# Substitutions in a minibinder against Pseudomonas quinol monooxygenase

The target was quinol monooxygenase from Pseudomonas.

Target sequence: MPQPIYTVAHITAEPSSVKDVYEALLKAVEETRSEEGCLHYDLFRVLDNPANWTMLEAWQSEAALVKHTTGDAFRALSRAIEDKATIVVFRLAPVALNSGEHSTIRPSFWIGNGLP

Starting binder sequence: MTKREVLEKIAKRMQKEASQFKGILTLPEQNFISIIRLIEELLEIEDDPQKIIKEVIKALDGYLPLAEKKNKKLAKLTKELIKELKAQ

Folding the sequences together gives this model.
């Protein structure tokens, strides 16, 4: 069975483009949350750097993630922020904190059993 | 070669290319890896190799504009893979 895929995207806007990038990211949130297989797509503002945003994402499967990255919402975001921001993306897996082989700690914003 | 063996060969070619990526991955490099993982996932969960081929072609076609703009080496490989898969 497919396993959920977690990603984080760190977006750094050029200082002159902060408003344009923010508006593009808000539109991307609205459009992406309705995509099949999107479990989470949540935008965060970095409190100590107004040019920085973080998108926390969860996708039902690799197929859902690839459908997103080749889809209209992602392409529209990419065009809107071209030459206005940079994006660094990491693929993530939850860390199992099992000193006694128990899952006694759960992530506060990701609820799931995605570890082998 | 069976269609599944072709898909496995293609995934291995892509993985060999990805093994050369250095440092923090760029967006085209990361999305290229995501397609590798898609192929691996589909080979595990989908029994019909023709459905897998169609899905992978769709993913590579969707990826190609990003690669053409940002990473010409990956764009060239992607075009080769699409051609090979369409011949199946």
């Amino acid at each position: 069975m497919p396993q959920p895929i977690y990603t984080v995207a760190h977006i750094t806007a050029e200082p002159s483009s902060v408003k344009d990038v923010y508006e593009a990211l808000l539109k991307a949130v609205e459009e992406t949350r309705s995509e099949e297989g999107c479990l989470h797509y949540d935008l965060f503002r970095v409190l100590d750097n107004p040019a920085n945003w973080t998108m926390l994402e969860a996708w039902q499967s690799e197929a859902a993630l690839v459908k997103h990255t080749t889809g209209d919402a992602f392409r529209a975001l990419s065009r809107a922020i071209e030459d206005k921001a940079t994006i660094v993306v990491f693929r993530l897996a939850p860390v199992a904190l099992n000193s006694g082989e128990h899952s006694t700690i759960r992530p506060s914003f990701w609820i799931g059993n995605g570890l082998p | 070669m069976t269609k599944r063996e072709v898909l496995e060969k293609i995934a291995k070619r892509m993985q060999k290319e990805a093994s050369q990526f250095k440092g923090i991955l760029t967006l085209p490099e990361q999305n290229f890896i995501s397609i590798i993982r898609l192929i691996e996932e589909l080979l595990e969960i989908e029994d019909d190799p023709q459905k897998i081929i169609k899905e992978v072609i769709k993913a590579l076609d969707g990826y190609l504009p990003l690669a053409e703009k940002k990473n010409k080496k990956l764009a060239k490989l992607t075009k080769e893979l699409i051609k090979e898969l369409k011949a199946q």

All structures and binding outcomes described here were predicted by computer, and none was measured in an experiment.

## Step 1: R37Y

R37Y, in the binder's second helix, was predicted to stabilize the complex. The arginine had rested against target E62, but its positive charge lay close to that of target R91. Tyrosine contacted both, reached target F109 and hydrogen-bonded to target W110. The binder shifted, gaining further contacts with F109 and W110, while its S34 lost a hydrogen bond to R91.

Replacing a repelling charge with a neutral ring probably helped. This variant became the template, the best design so far and the basis for the next substitution.

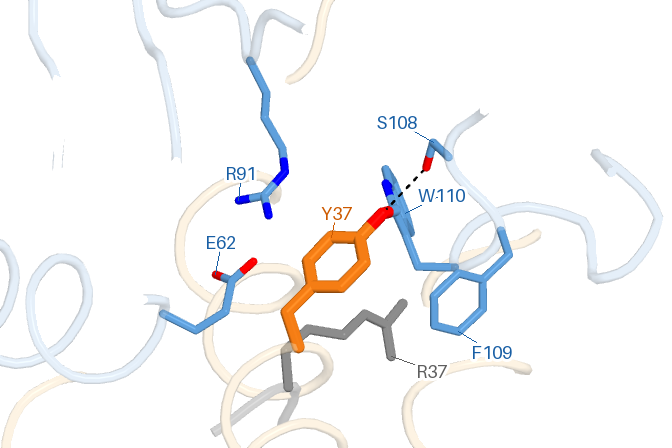
R37Y, with the old side chain in gray, the new one in orange, and target E62, R91, F109 and W110 in blue. Only one of the repeated predictions is pictured each time, with dashes for its possible hydrogen bonds; the description keeps to bonds found in a majority of the models.

## Step 2: Y63L

Y63L, in the binder's third helix, ranked lower than the template and was dropped. The tyrosine had only grazed target T70, and the leucine variant could not be placed reliably on the target. So faint a contact did not explain the loss.

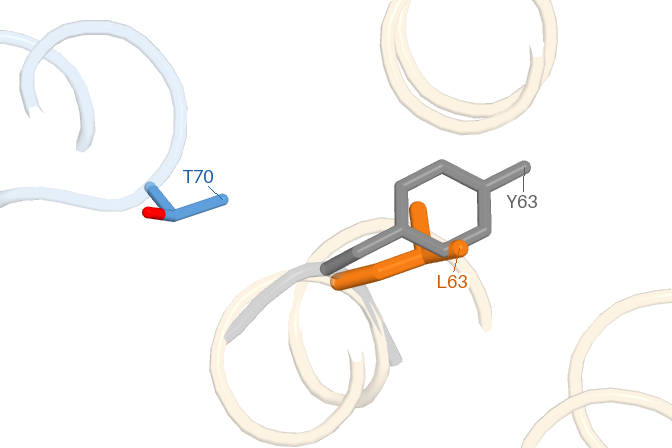
Y63L beside target T70.

## Step 3: K69R

The third-helix substitution K69R was expected to enhance affinity and was carried forward. Lysine had formed a salt bridge with target E82. Arginine preserved it, added a hydrogen bond to target S78 and lay against target R79 despite their like charges. The binder moved again, giving up several contacts with target F109 and W110, including the hydrogen bond from its Y37.

Arginine's broad charged group can engage several partners at once, which may have outweighed those costs.

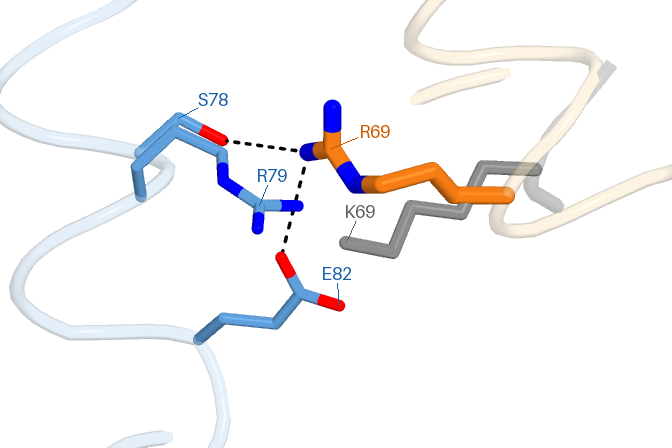
K69R with target S78, R79 and E82.

## Step 4: S34I

With S34I in the second helix, the design ranked far lower and was discarded. Serine had made only glancing contact with target E62, L65, V66 and R91, and isoleucine left the binding arrangement uncertain. A nonpolar side chain branched next to the backbone may have been a poor fit for this partly charged spot.

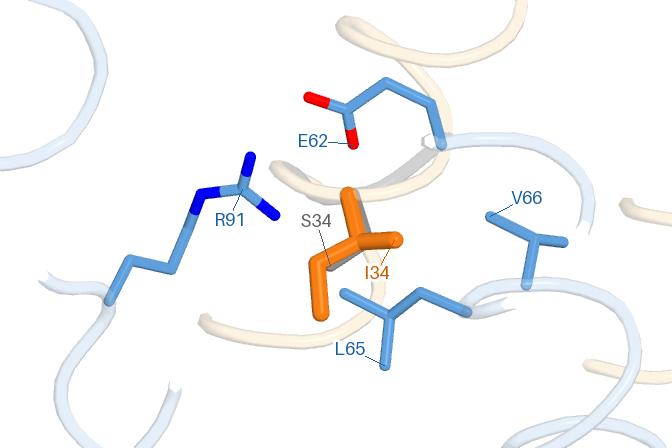
S34I laid onto the earlier design's pose, with target E62, L65, V66 and R91.

## Step 5: P65E

P65E ranked higher and joined the template. Proline at this third-helix position had made no consistent contact with the target, whereas glutamate formed a salt bridge with target R79. The new charge pair was the likeliest source of the gain, although removing a proline may also have steadied the helix.

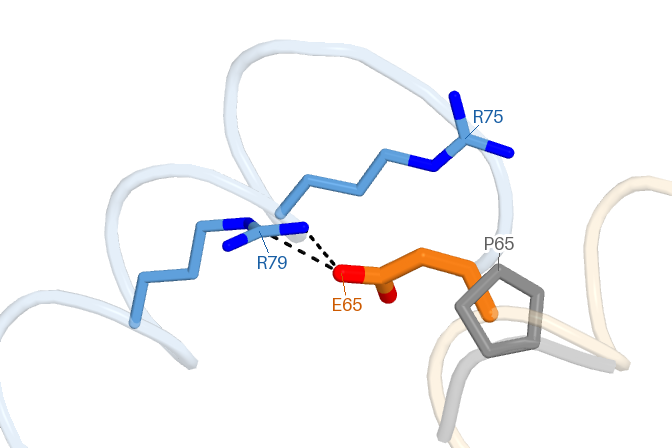
P65E near target R75 and R79.

## Step 6: E41D

E41D was predicted to destabilize the complex severely, so the template kept E41. From the second helix, this glutamate had touched target P2 and E62 and hydrogen-bonded to the backbone of target E62 and A63. Aspartate traded those interactions for a salt bridge with target R106, and binder L38 lost contact with E62.

Aspartate carries the same charge but is one carbon shorter, which suggested that reaching the target backbone mattered more than charge alone.

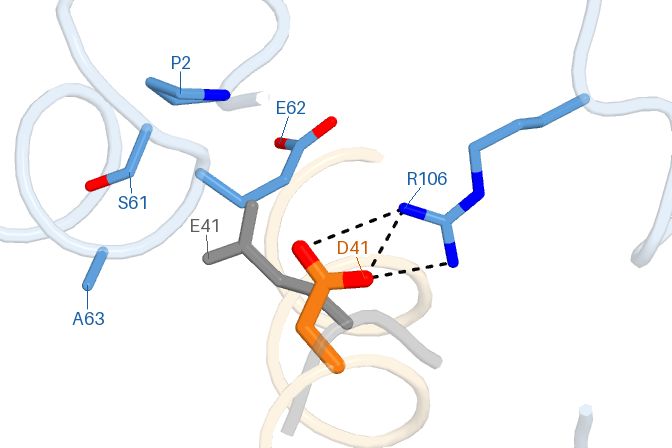
E41D with target P2, E62, A63 and R106.

## Step 7: L38R

The second-helix variant L38R ranked far below the template and was set aside. Leucine had nestled against E62, A63 and V66 on a target helix, while the arginine variant had no dependable placement. A long, charged side chain probably suited this largely nonpolar contact poorly, even with acidic E62 nearby.

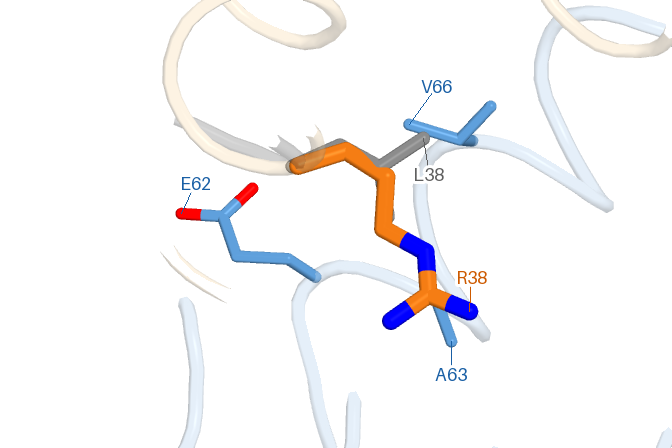
L38R beside target E62, A63 and V66.

## Step 8: G62W

G62W, in the third helix, was expected to reduce affinity sharply and was not kept. The backbone of binder G62 had hydrogen-bonded to target R75. With tryptophan, no trustworthy model of the complex emerged. Glycine has no side chain, and it may have allowed a close approach that a large ring obstructed.

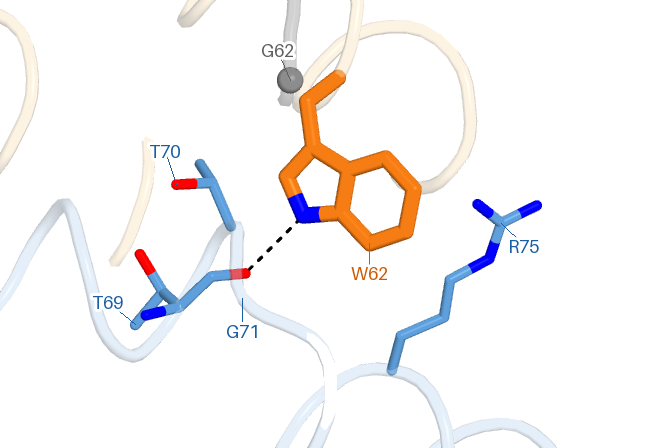
G62W with target T69, T70, G71 and R75.

## Step 9: L25F

L25F, in a binder loop, left the ranking about unchanged, and the template retained leucine. L25 had touched target L115, but phenylalanine found no lasting partner. Elsewhere, binder I24 gained contact with target F90, and binder I33 lost contact with target I111. The interaction with L115 appeared dispensable.

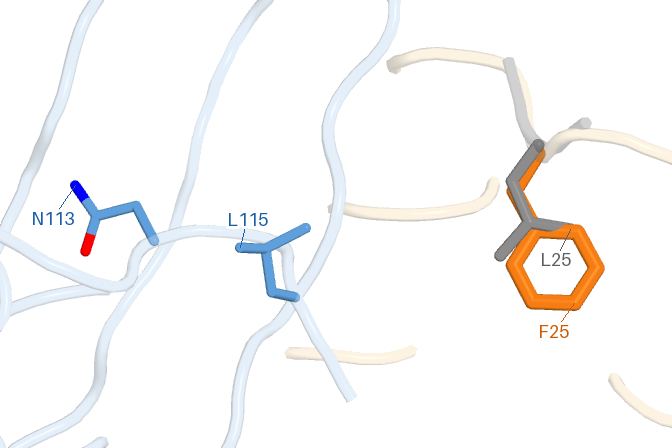
L25F near target N113 and L115.

## Step 10: L27V

Predicted affinity held roughly level with L27V, which was not adopted. At this second-helix position, leucine had leaned on target F74, whereas valine met target I87. Binder Q30 gained a hydrogen bond to the backbone of target V89 but parted from target R91, and binder I33 lost target I111. These exchanges may have balanced out.

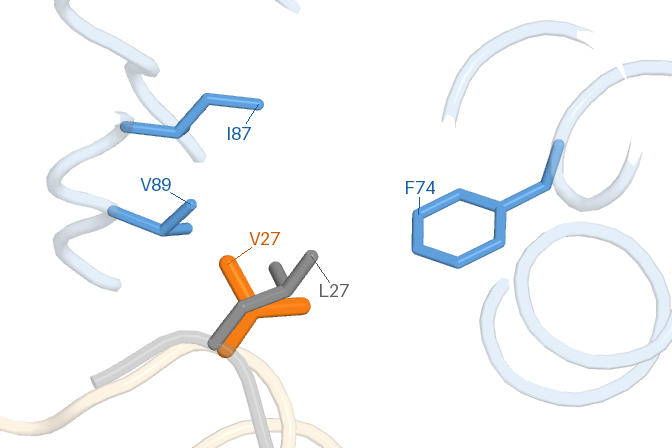
L27V with target F74, I87 and V89.

## Step 11: L38I

L38I was predicted to destabilize the complex greatly and was rejected. Leucine's fit against target E62, A63 and V66 gave way to an uncertain binding mode. Isoleucine matches leucine in size and is similarly hydrophobic, but it branches closer to the backbone, so this patch seemed sensitive to shape as well as polarity.

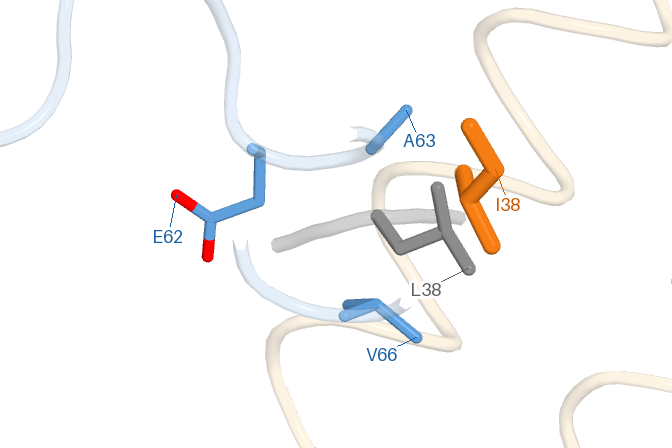
L38I beside target E62, A63 and V66.

## Step 12: S34N

S34N ranked above the template and was carried forward. Where serine had only brushed the target, asparagine hydrogen-bonded to target R91, although binder I33 lost its contact with target I111. The longer polar side chain probably spanned a gap that serine no longer bridged, offering a hydrogen bond that isoleucine could not.

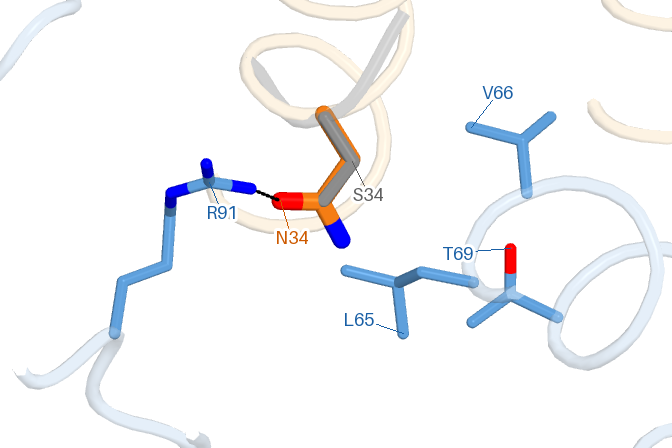
S34N with target L65, V66, T69 and R91.

## Step 13: L38R

Tried on the template that now carried N34, L38R again ranked far lower, and leucine stayed. This time arginine could be placed, touching target E62, A63 and V66 as leucine had. However, binder E41 lost its contact with target P2 and its hydrogen bonds to the backbone of E62 and A63. The damage may therefore have come through this neighbor, about one helical turn away.

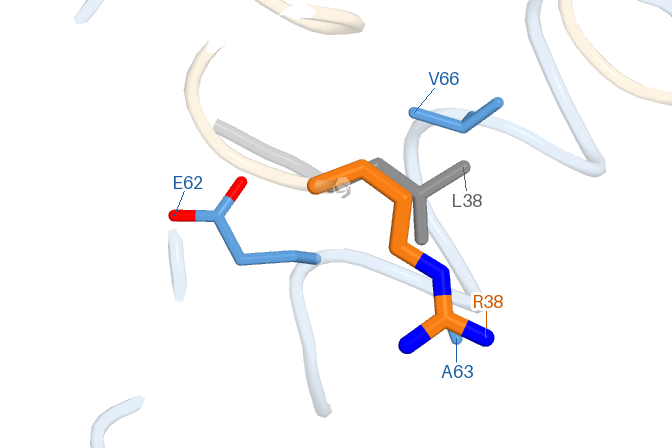
L38R with target E62, A63 and V66.

## Step 14: I24T

The loop substitution I24T had little effect on predicted stability and was not retained. Isoleucine and threonine both contacted V88 on a target strand. The smaller, more polar threonine shares isoleucine's branching, and it apparently served this contact about as well.

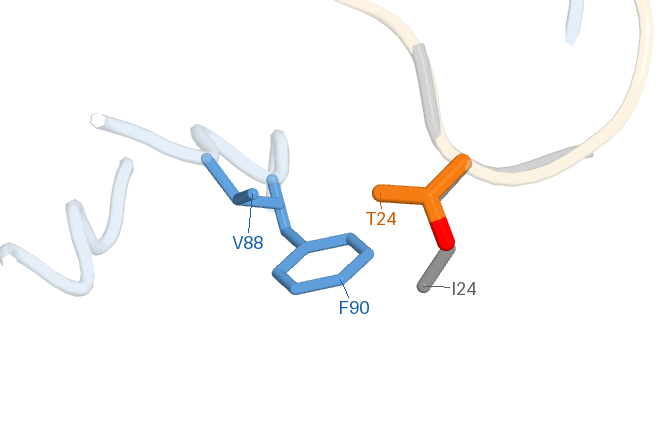
I24T near target V88 and F90.

## Step 15: Y37F

Y37F ranked about level with the template, which kept tyrosine. Phenylalanine maintained the contacts with target E62 and R91 and also touched target F109. Since the two side chains differ only by a hydroxyl group, the ring seemed to supply most of the benefit here.

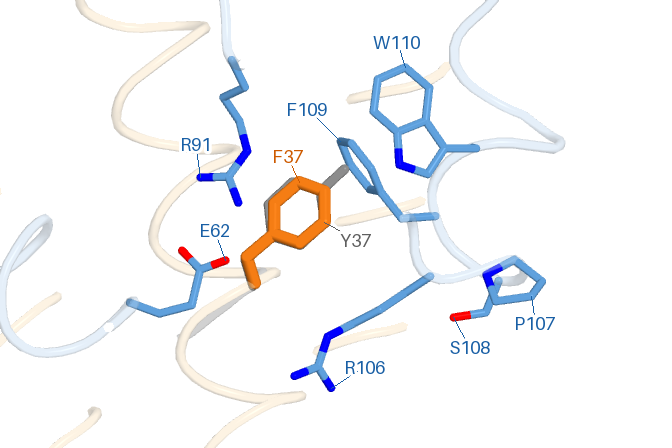
Y37F with target E62, R91, F109 and W110.

## Step 16: E65D

Expected affinity was essentially unchanged by E65D, so glutamate remained. Both acids formed a salt bridge with target R79. The same shortening had been costly at binder position 41, perhaps because a backbone partner demands exact reach, whereas a flexible arginine can adjust.

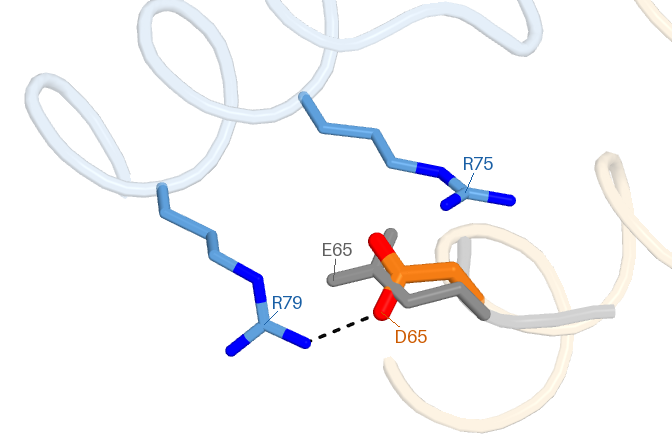
E65D near target R75 and R79.

## Step 17: G62H

G62H was expected to reduce affinity substantially and was dropped. Histidine touched target T70, but glycine's backbone hydrogen bond to target R75 disappeared, as did the bond from binder R69 to target S78. A new salt bridge between binder E65 and R75 did not compensate. As with tryptophan, added bulk probably disturbed the seating of the third helix.

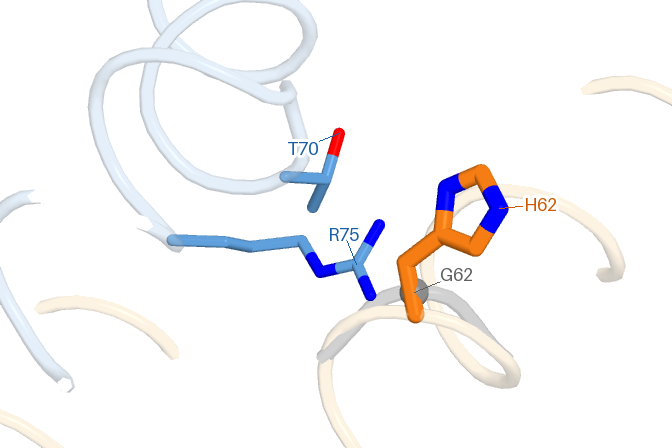
G62H with target T70 and R75.

## Step 18: Y37V

The Y37V variant ranked much lower, leaving the template as it was. Valine still met target E62 but no longer reached target R91. Binder E41 also lost its hold on target P2 and on the backbone of target E62 and A63. An aromatic ring at binder position 37 may thus have both covered R91 and helped keep E41 in place.

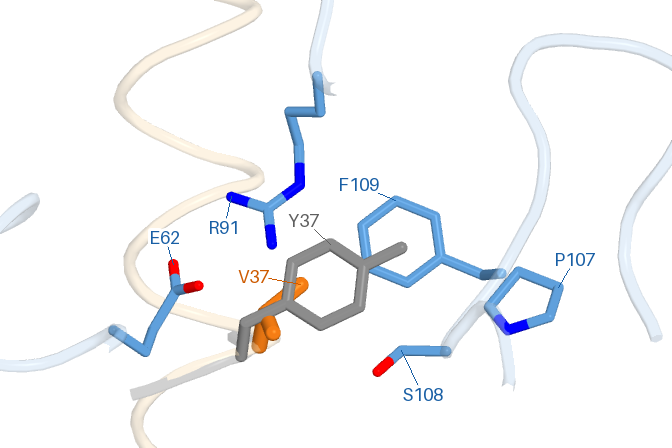
Y37V with target E62, R91 and F109.

## Step 19: I35M

I35M, in the second helix, made no clear difference to the ranking and was not taken up. Methionine lay against target V66 just as isoleucine had, suggesting that either hydrophobic shape could fill this position.

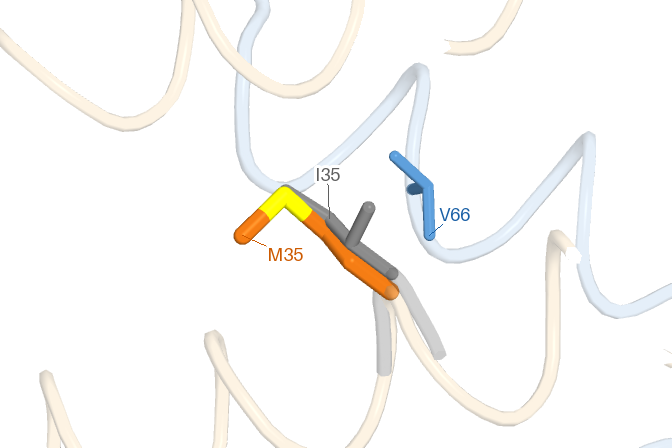
I35M beside target V66.

## The final design: S34N/R37Y/P65E/K69R

The best design overall carried S34N/R37Y/P65E/K69R. It ranked far higher than the starting binder, and its interface was modelled with confidence.

Final binder sequence: MTKREVLEKIAKRMQKEASQFKGILTLPEQNFINIIYLIEELLEIEDDPQKIIKEVIKALDGYLELAERKNKKLAKLTKELIKELKAQ

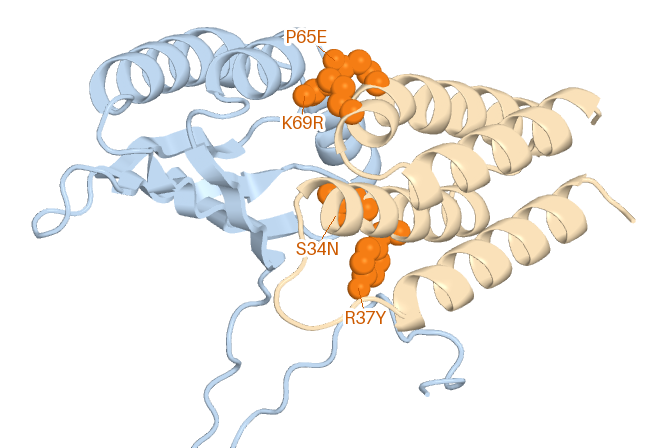
The whole final complex, with the target in pale blue, the binder in pale orange and the S34N/R37Y/P65E/K69R side chains as orange spheres.

## What this target wants from a binder

Along the binder's second helix, the predictions favored asparagine at 34 to hydrogen-bond with target R91, and an aromatic ring at 37, either tyrosine or phenylalanine, against target E62 and R91. They also favored leucine at 38 against target E62, A63 and V66, and glutamate at 41, long enough to reach the backbone of E62 and A63.

On the third helix, the preferred residues were glycine at 62 with its backbone bond to target R75, either acid at 65 to pair with target R79, and arginine at 69 to engage target S78 and E82. Binder positions 24, 25, 27 and 35 each tolerated the one alternative tried.

The predictions argued against isoleucine at binder position 34, arginine or valine at 37, arginine or isoleucine at 38, a shorter acid at 41, bulky side chains at 62 and leucine in place of Y63. At 38 and 41, even conservative substitutions carried a large predicted cost, so side-chain shape and length deserved as much care there as chemical class.